# Editing a nanobody against ribosomal protein uS10

The target, small ribosomal subunit protein uS10 from Bilateria: MAFKDTGKAPVEAEVAIHRIRITLTSRNVKSLEKVCADLIRGAKEKSLKVKGPVRMPTKTLRITTRKTPCGEGSKTWDRFQMRIHKRLIDLHSPSEIVKQITSISIEPGVEVEVTIADA

The starting nanobody: EVQLVESGGGVVQPGGSLRLSCAASGFTNPINAMYWYRQAAGIERELIASIYKNGRTKYVDSVKGRFTISRDNSENTMYLQMNSLRAEDTGLYYCTANSWEERPGTYKLVHYWGQGTLVTVSS

In the starting model, the binder's CDR3 loop paired backbone to backbone with a target strand at V112, V114 and I116. Binder side chains also reached a target helix, including K99, T102 and S103, and the target loop from I106 to V110.

All structures and outcomes here were computed, so gains and losses reflect predictions about the interface rather than measured affinities. Numbering is sequential along each chain, not by an antibody scheme, and residues belong to the binder unless marked as the target's. Each variant was built on and compared with the best design so far, called the reference.

## CDR3 along the target loop and strand

N98Y replaced an asparagine that only grazed target I106. The result was a predicted gain, and the variant became the reference. Tyrosine packed against target I106 and P108 and hydrogen-bonded to the backbone of target G109 and V110. Its longer reach probably outweighed contacts lost by Y37, Y52 and H111.

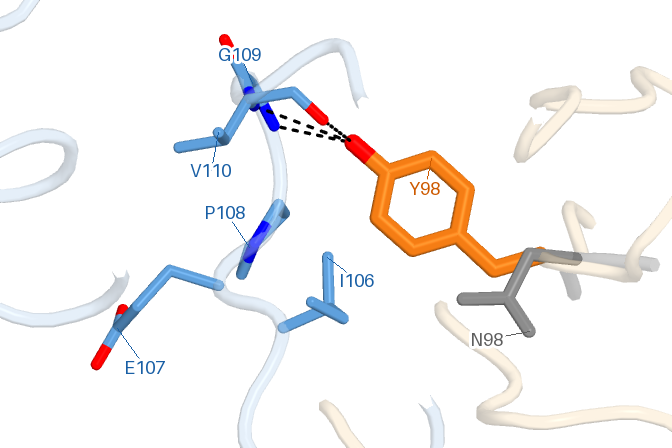
N98Y beside target I106 through V110, with the old side chain gray, the new one orange and target residues blue. In every panel, a dashed line is a polar contact in that particular model; the description keeps to bonds found in a majority of the models.

Y107R+L109D changed two strand-pairing residues: Y107 lay against target V114 and I116, and L109 against target I106 and V112. A large predicted loss followed. The binder could not be placed reliably, perhaps because charges suited this hydrophobic surface poorly.

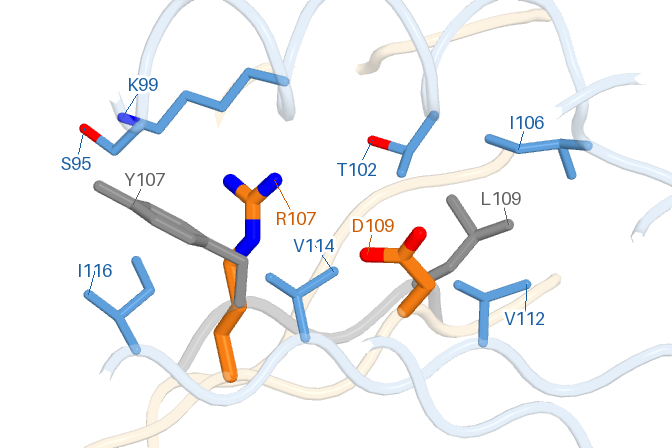
Y107R+L109D with target K99, I106, V112, V114 and I116.

H111Y enlarged a histidine that had no stable target contact in the reference. It brought a large predicted loss. With no dependable model of the complex, contacts could not explain why.

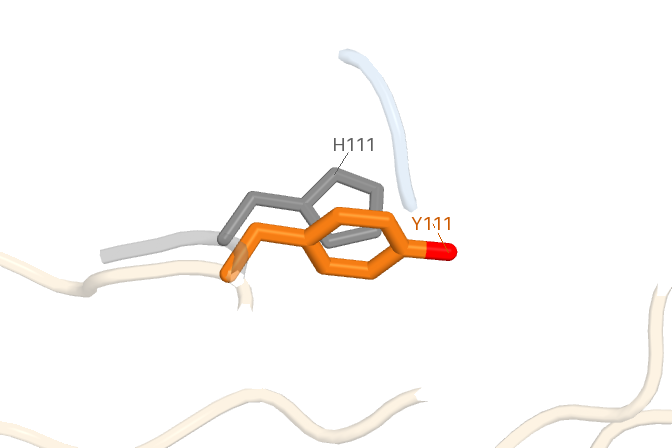
H111Y, with no target residue near enough to be drawn.

## The helix face and the strand edge

N32Y+K53A+Y107M spanned all three CDRs. N32 had hydrogen-bonded to the backbone of target S103, K53 had brushed that residue, and Y107 had covered target V114 and I116. The combination gave a predicted loss. Y32 packed against target S103 and I106 without the hydrogen bond, A53 made no lasting contact, and M107 kept the strand pairing while leaning toward the helix. Y35 also lost its bond to target I106, so missing hydrogen bonds may have contributed.

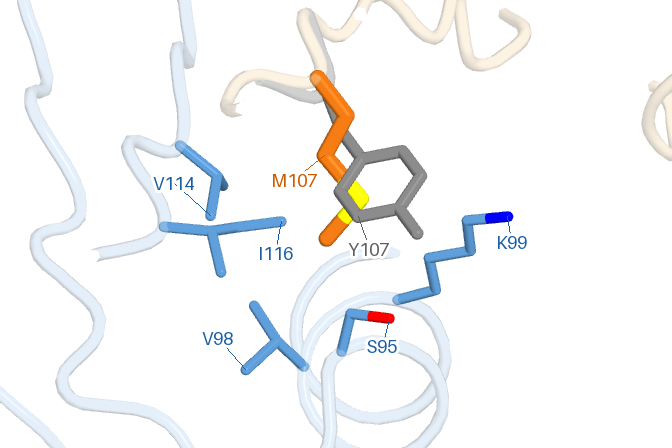
Y107M among target S95, V98, K99, V114 and I116.

T106W put a bulky ring where threonine had rested on target T115. The predicted loss was large. Tryptophan lay against target E113 instead, while Y98 lost contact with target P108 and V110, suggesting that accommodating the ring disturbed the interface farther along.

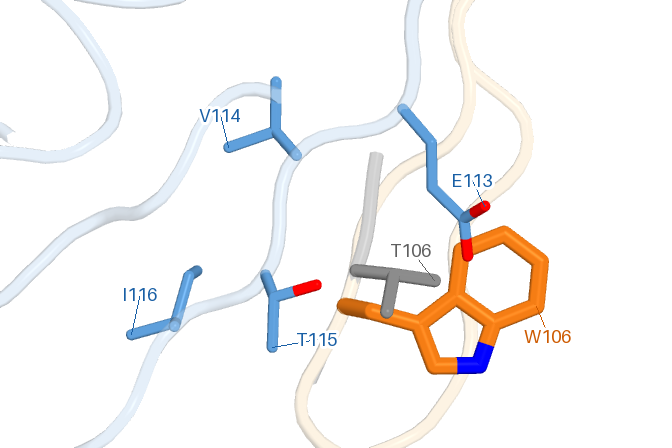
T106W beside target E113 through I116.

W100H+G105T altered the tryptophan touching target T102, V112 and V114, and the glycine paired with the backbone of target I116. This produced a large predicted loss, with no credible bound arrangement. Histidine may have offered too little hydrophobic surface, or threonine may have restricted a backbone shape that glycine allowed.

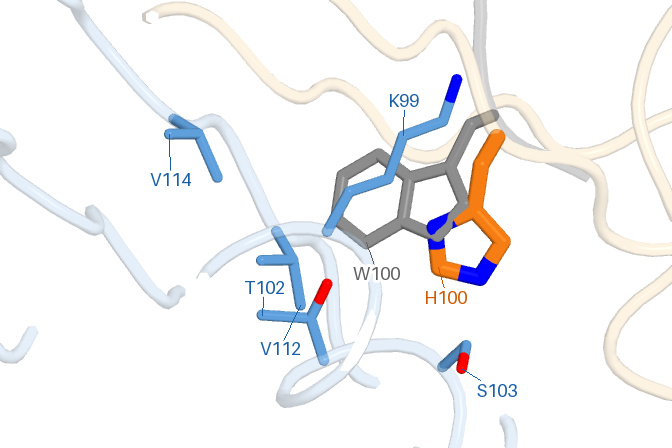
W100H, laid onto the reference's pose, with target T102, V112 and V114.

In N29F+T106N, the CDR1 asparagine had no steady partner, and the threonine had touched target T115. A predicted loss resulted. F29 merely skimmed target K99, while N106 hydrogen-bonded to target E113 and T115. These added contacts did not account for the outcome.

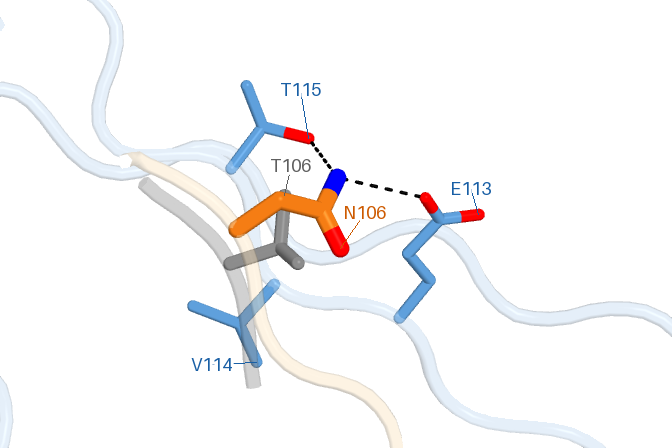
T106N with target E113, V114 and T115.

N32D+G105Y+L109F changed residues bonded to the target backbone at S103, I116 and V112, respectively. The variant showed a large predicted loss and could not be docked with confidence. Aromatic rings may have crowded the paired strands, and aspartate lacks asparagine's side-chain hydrogen-bond donor, but no single cause was isolated.

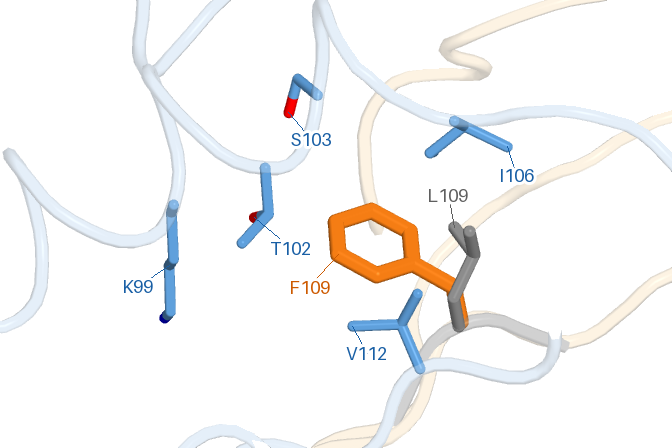
L109F among target T102, S103, I106 and V112.

Y35F+G105A+Y107I edited the CDR1 tyrosine that bonded to the backbone of target I106 and touched target P108, plus the residues paired with target I116 and V114. The outcome was a predicted loss. Both strand pairings survived, but F35 only grazed target I106, I107 did not reach target I116, and K58 approached the like-charged target K34. Losing the hydroxyl at 35 or the ring at 107 plausibly mattered.

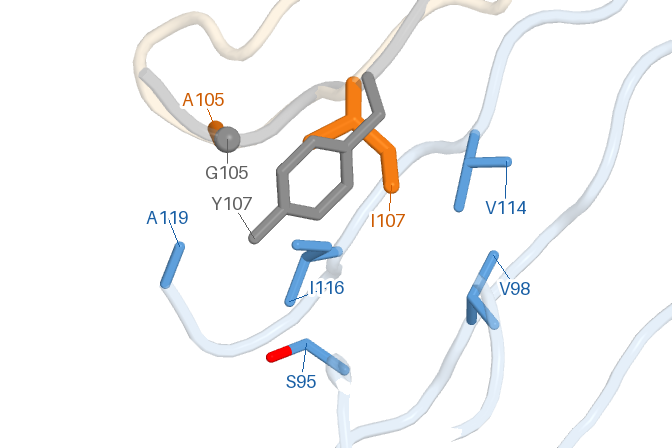
G105A+Y107I near target V98, V114, I116 and A119.

N32Q+Y98I+T106S replaced the partners of target S103, the target loop and target T115, respectively. The prediction was essentially unchanged, and the reference stayed. Q32 hydrogen-bonded to target S103 and S106 to target E113, while I98 retained only the packing against target I106. The new bonds may have offset losses that included E102's salt bridge to target K99.

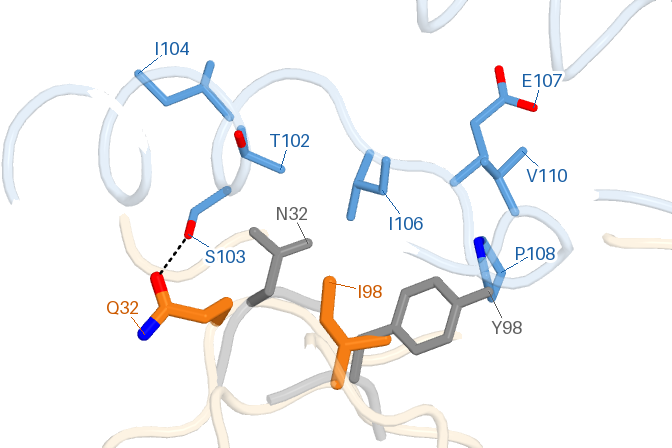
N32Q+Y98I with target S103, I106, P108 and V110.

## Side chains around the paired strands

N32T+K108Y+L109M changed the asparagine bonded to target S103, a lysine lightly touching target E111 through E113, and the leucine against target I106 and V112. Together they caused a large predicted loss. No trustworthy pose emerged, leaving the cause unresolved.

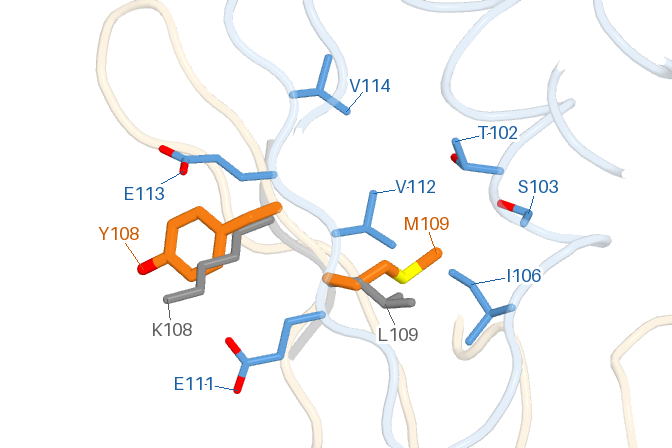
K108Y+L109M beside target I106, E111, V112 and E113.

T106S+Y107F trimmed a methyl group from the residue on target T115 and a hydroxyl from the one on target V114 and I116. Neither a clear gain nor a loss was predicted, so the edits were not kept. S106 made only glancing contacts, but F107 preserved the packing and backbone pairing and also touched target K99. The hydroxyl at 107 seemed dispensable here.

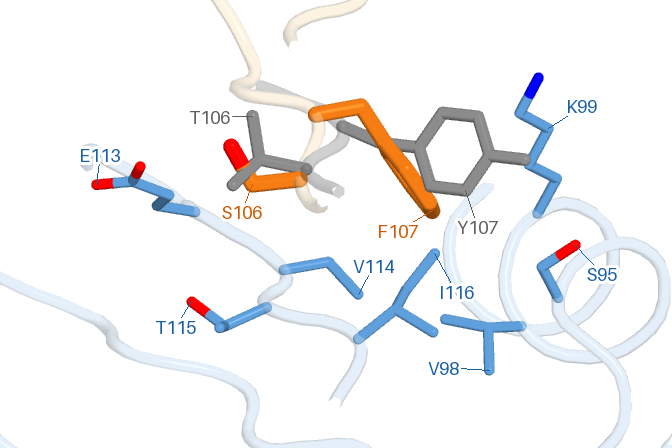
T106S+Y107F with target K99 and E113 through I116.

T106N+L109I again replaced the threonine on target T115, along with the leucine on target I106 and V112. It led to a large predicted loss. N106 bonded to target E113 and T115, and I109 kept leucine's contacts, but Y35 and Y98 each lost a hydrogen bond and W100 left target V112. Isoleucine branches nearer the backbone and may have displaced its neighbours, though it was not tested alone.

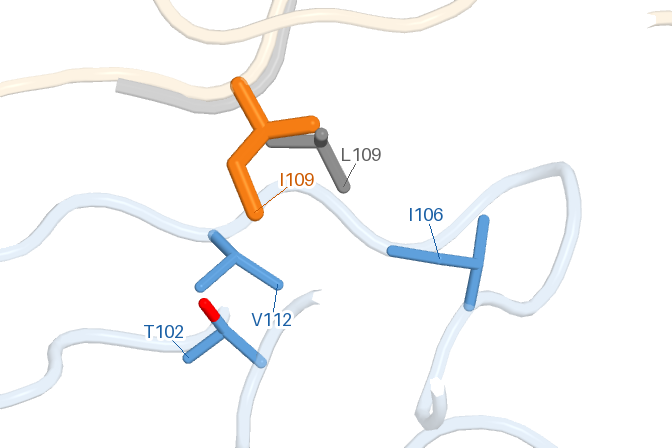
L109I with target T102, I106 and V112.

K108R+L109A+H111Y combined edits to the lysine skimming the target strand, the leucine on target I106 and V112, and the histidine without a stable partner. A large predicted gain made this the new reference. R108 packed against target E113, and A109 kept only its backbone pairing with target V112. Y111 covered target I106, E107 and P108 and bonded to the backbone of target E107 and V110, while framework Y37 regained target P108. Since H111Y alone had fared badly, shrinking residue 109 may have made room for the ring, although K108R could also have contributed.

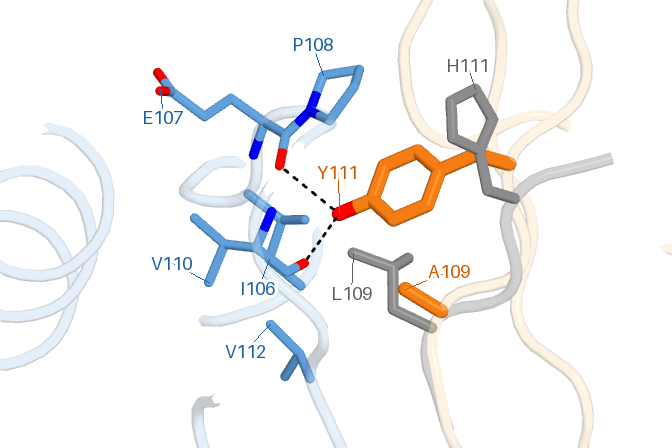
L109A+H111Y among target I106, E107, P108, V110 and V112.

## Across the helix, strand and loop

Y98N+T106W restored asparagine at 98 and revisited tryptophan at 106. By now, Y98 touched target I106 and bonded to the backbone of target T102 and S103, while T106 bonded to target E113 and V114. The pair yielded a predicted gain and became the reference. N98 only brushed target I106, W106 packed against and hydrogen-bonded to target E113, and N32 and W100 gained contacts with target S103. Because T106W alone had been a large predicted loss, its effect probably depended on the smaller residue at 98 or the edits at 108, 109 and 111.

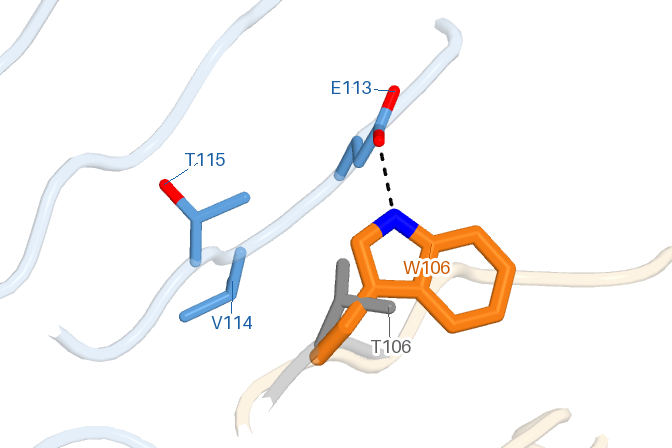
T106W alongside target E113, V114 and T115.

N32D+Y107F+Y111V replaced side chains bonded to the target backbone at S103, K99 and E107, respectively. The variant suffered a large predicted loss. Those bonds disappeared, V111 touched only target P108, and R56 in CDR2 lost its salt bridge to target D38. As Y107F had been tolerated earlier, the other two edits seemed likelier causes.

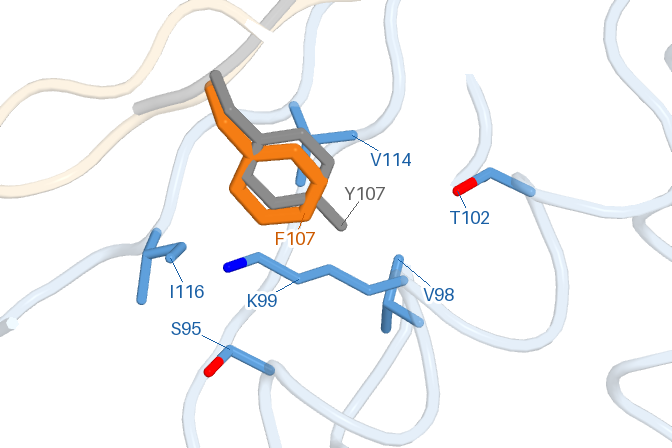
Y107F among target K99, T102, V114 and I116.

## The whole interface

The best design carried T106W+K108R+L109A+H111Y, with position 98 back to asparagine. It showed a large predicted gain over the start and a confidently modelled interface.

Its sequence: EVQLVESGGGVVQPGGSLRLSCAASGFTNPINAMYWYRQAAGIERELIASIYKNGRTKYVDSVKGRFTISRDNSENTMYLQMNSLRAEDTGLYYCTANSWEERPGWYRAVYYWGQGTLVTVSS

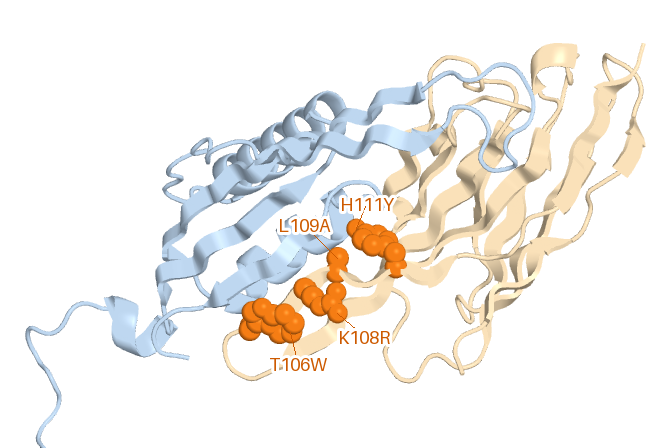
The final complex, with the target pale blue, the binder pale orange and side chains that differ from the start as orange spheres.

The predictions favored a CDR3 whose backbone at 105, 107 and 109 paired with target I116, V114 and V112. The preferred side chains were glycine at 105, an aromatic ring at 107, and alanine at 109 together with R108 and a tyrosine at 111 lying over the target loop. Tryptophan at 106 was favored only in that setting, alongside N98.

Around this core, the best model used W100 for hydrophobic packing on the helix, N32 and Y35 for hydrogen bonds to the target backbone, acidic E102 against target K99, and basic R56 and K58 against target D38.

The predictions disfavored variants with charges at 107 and 109, with phenylalanine, methionine or isoleucine at 109, or with replacements for G105, W100 or Y35. That evidence came from combined edits, so it did not assign individual blame. Large rings at 106 and 111 were also disfavored when introduced alone, and appeared in predicted gains only when other CDR3 residues changed with them.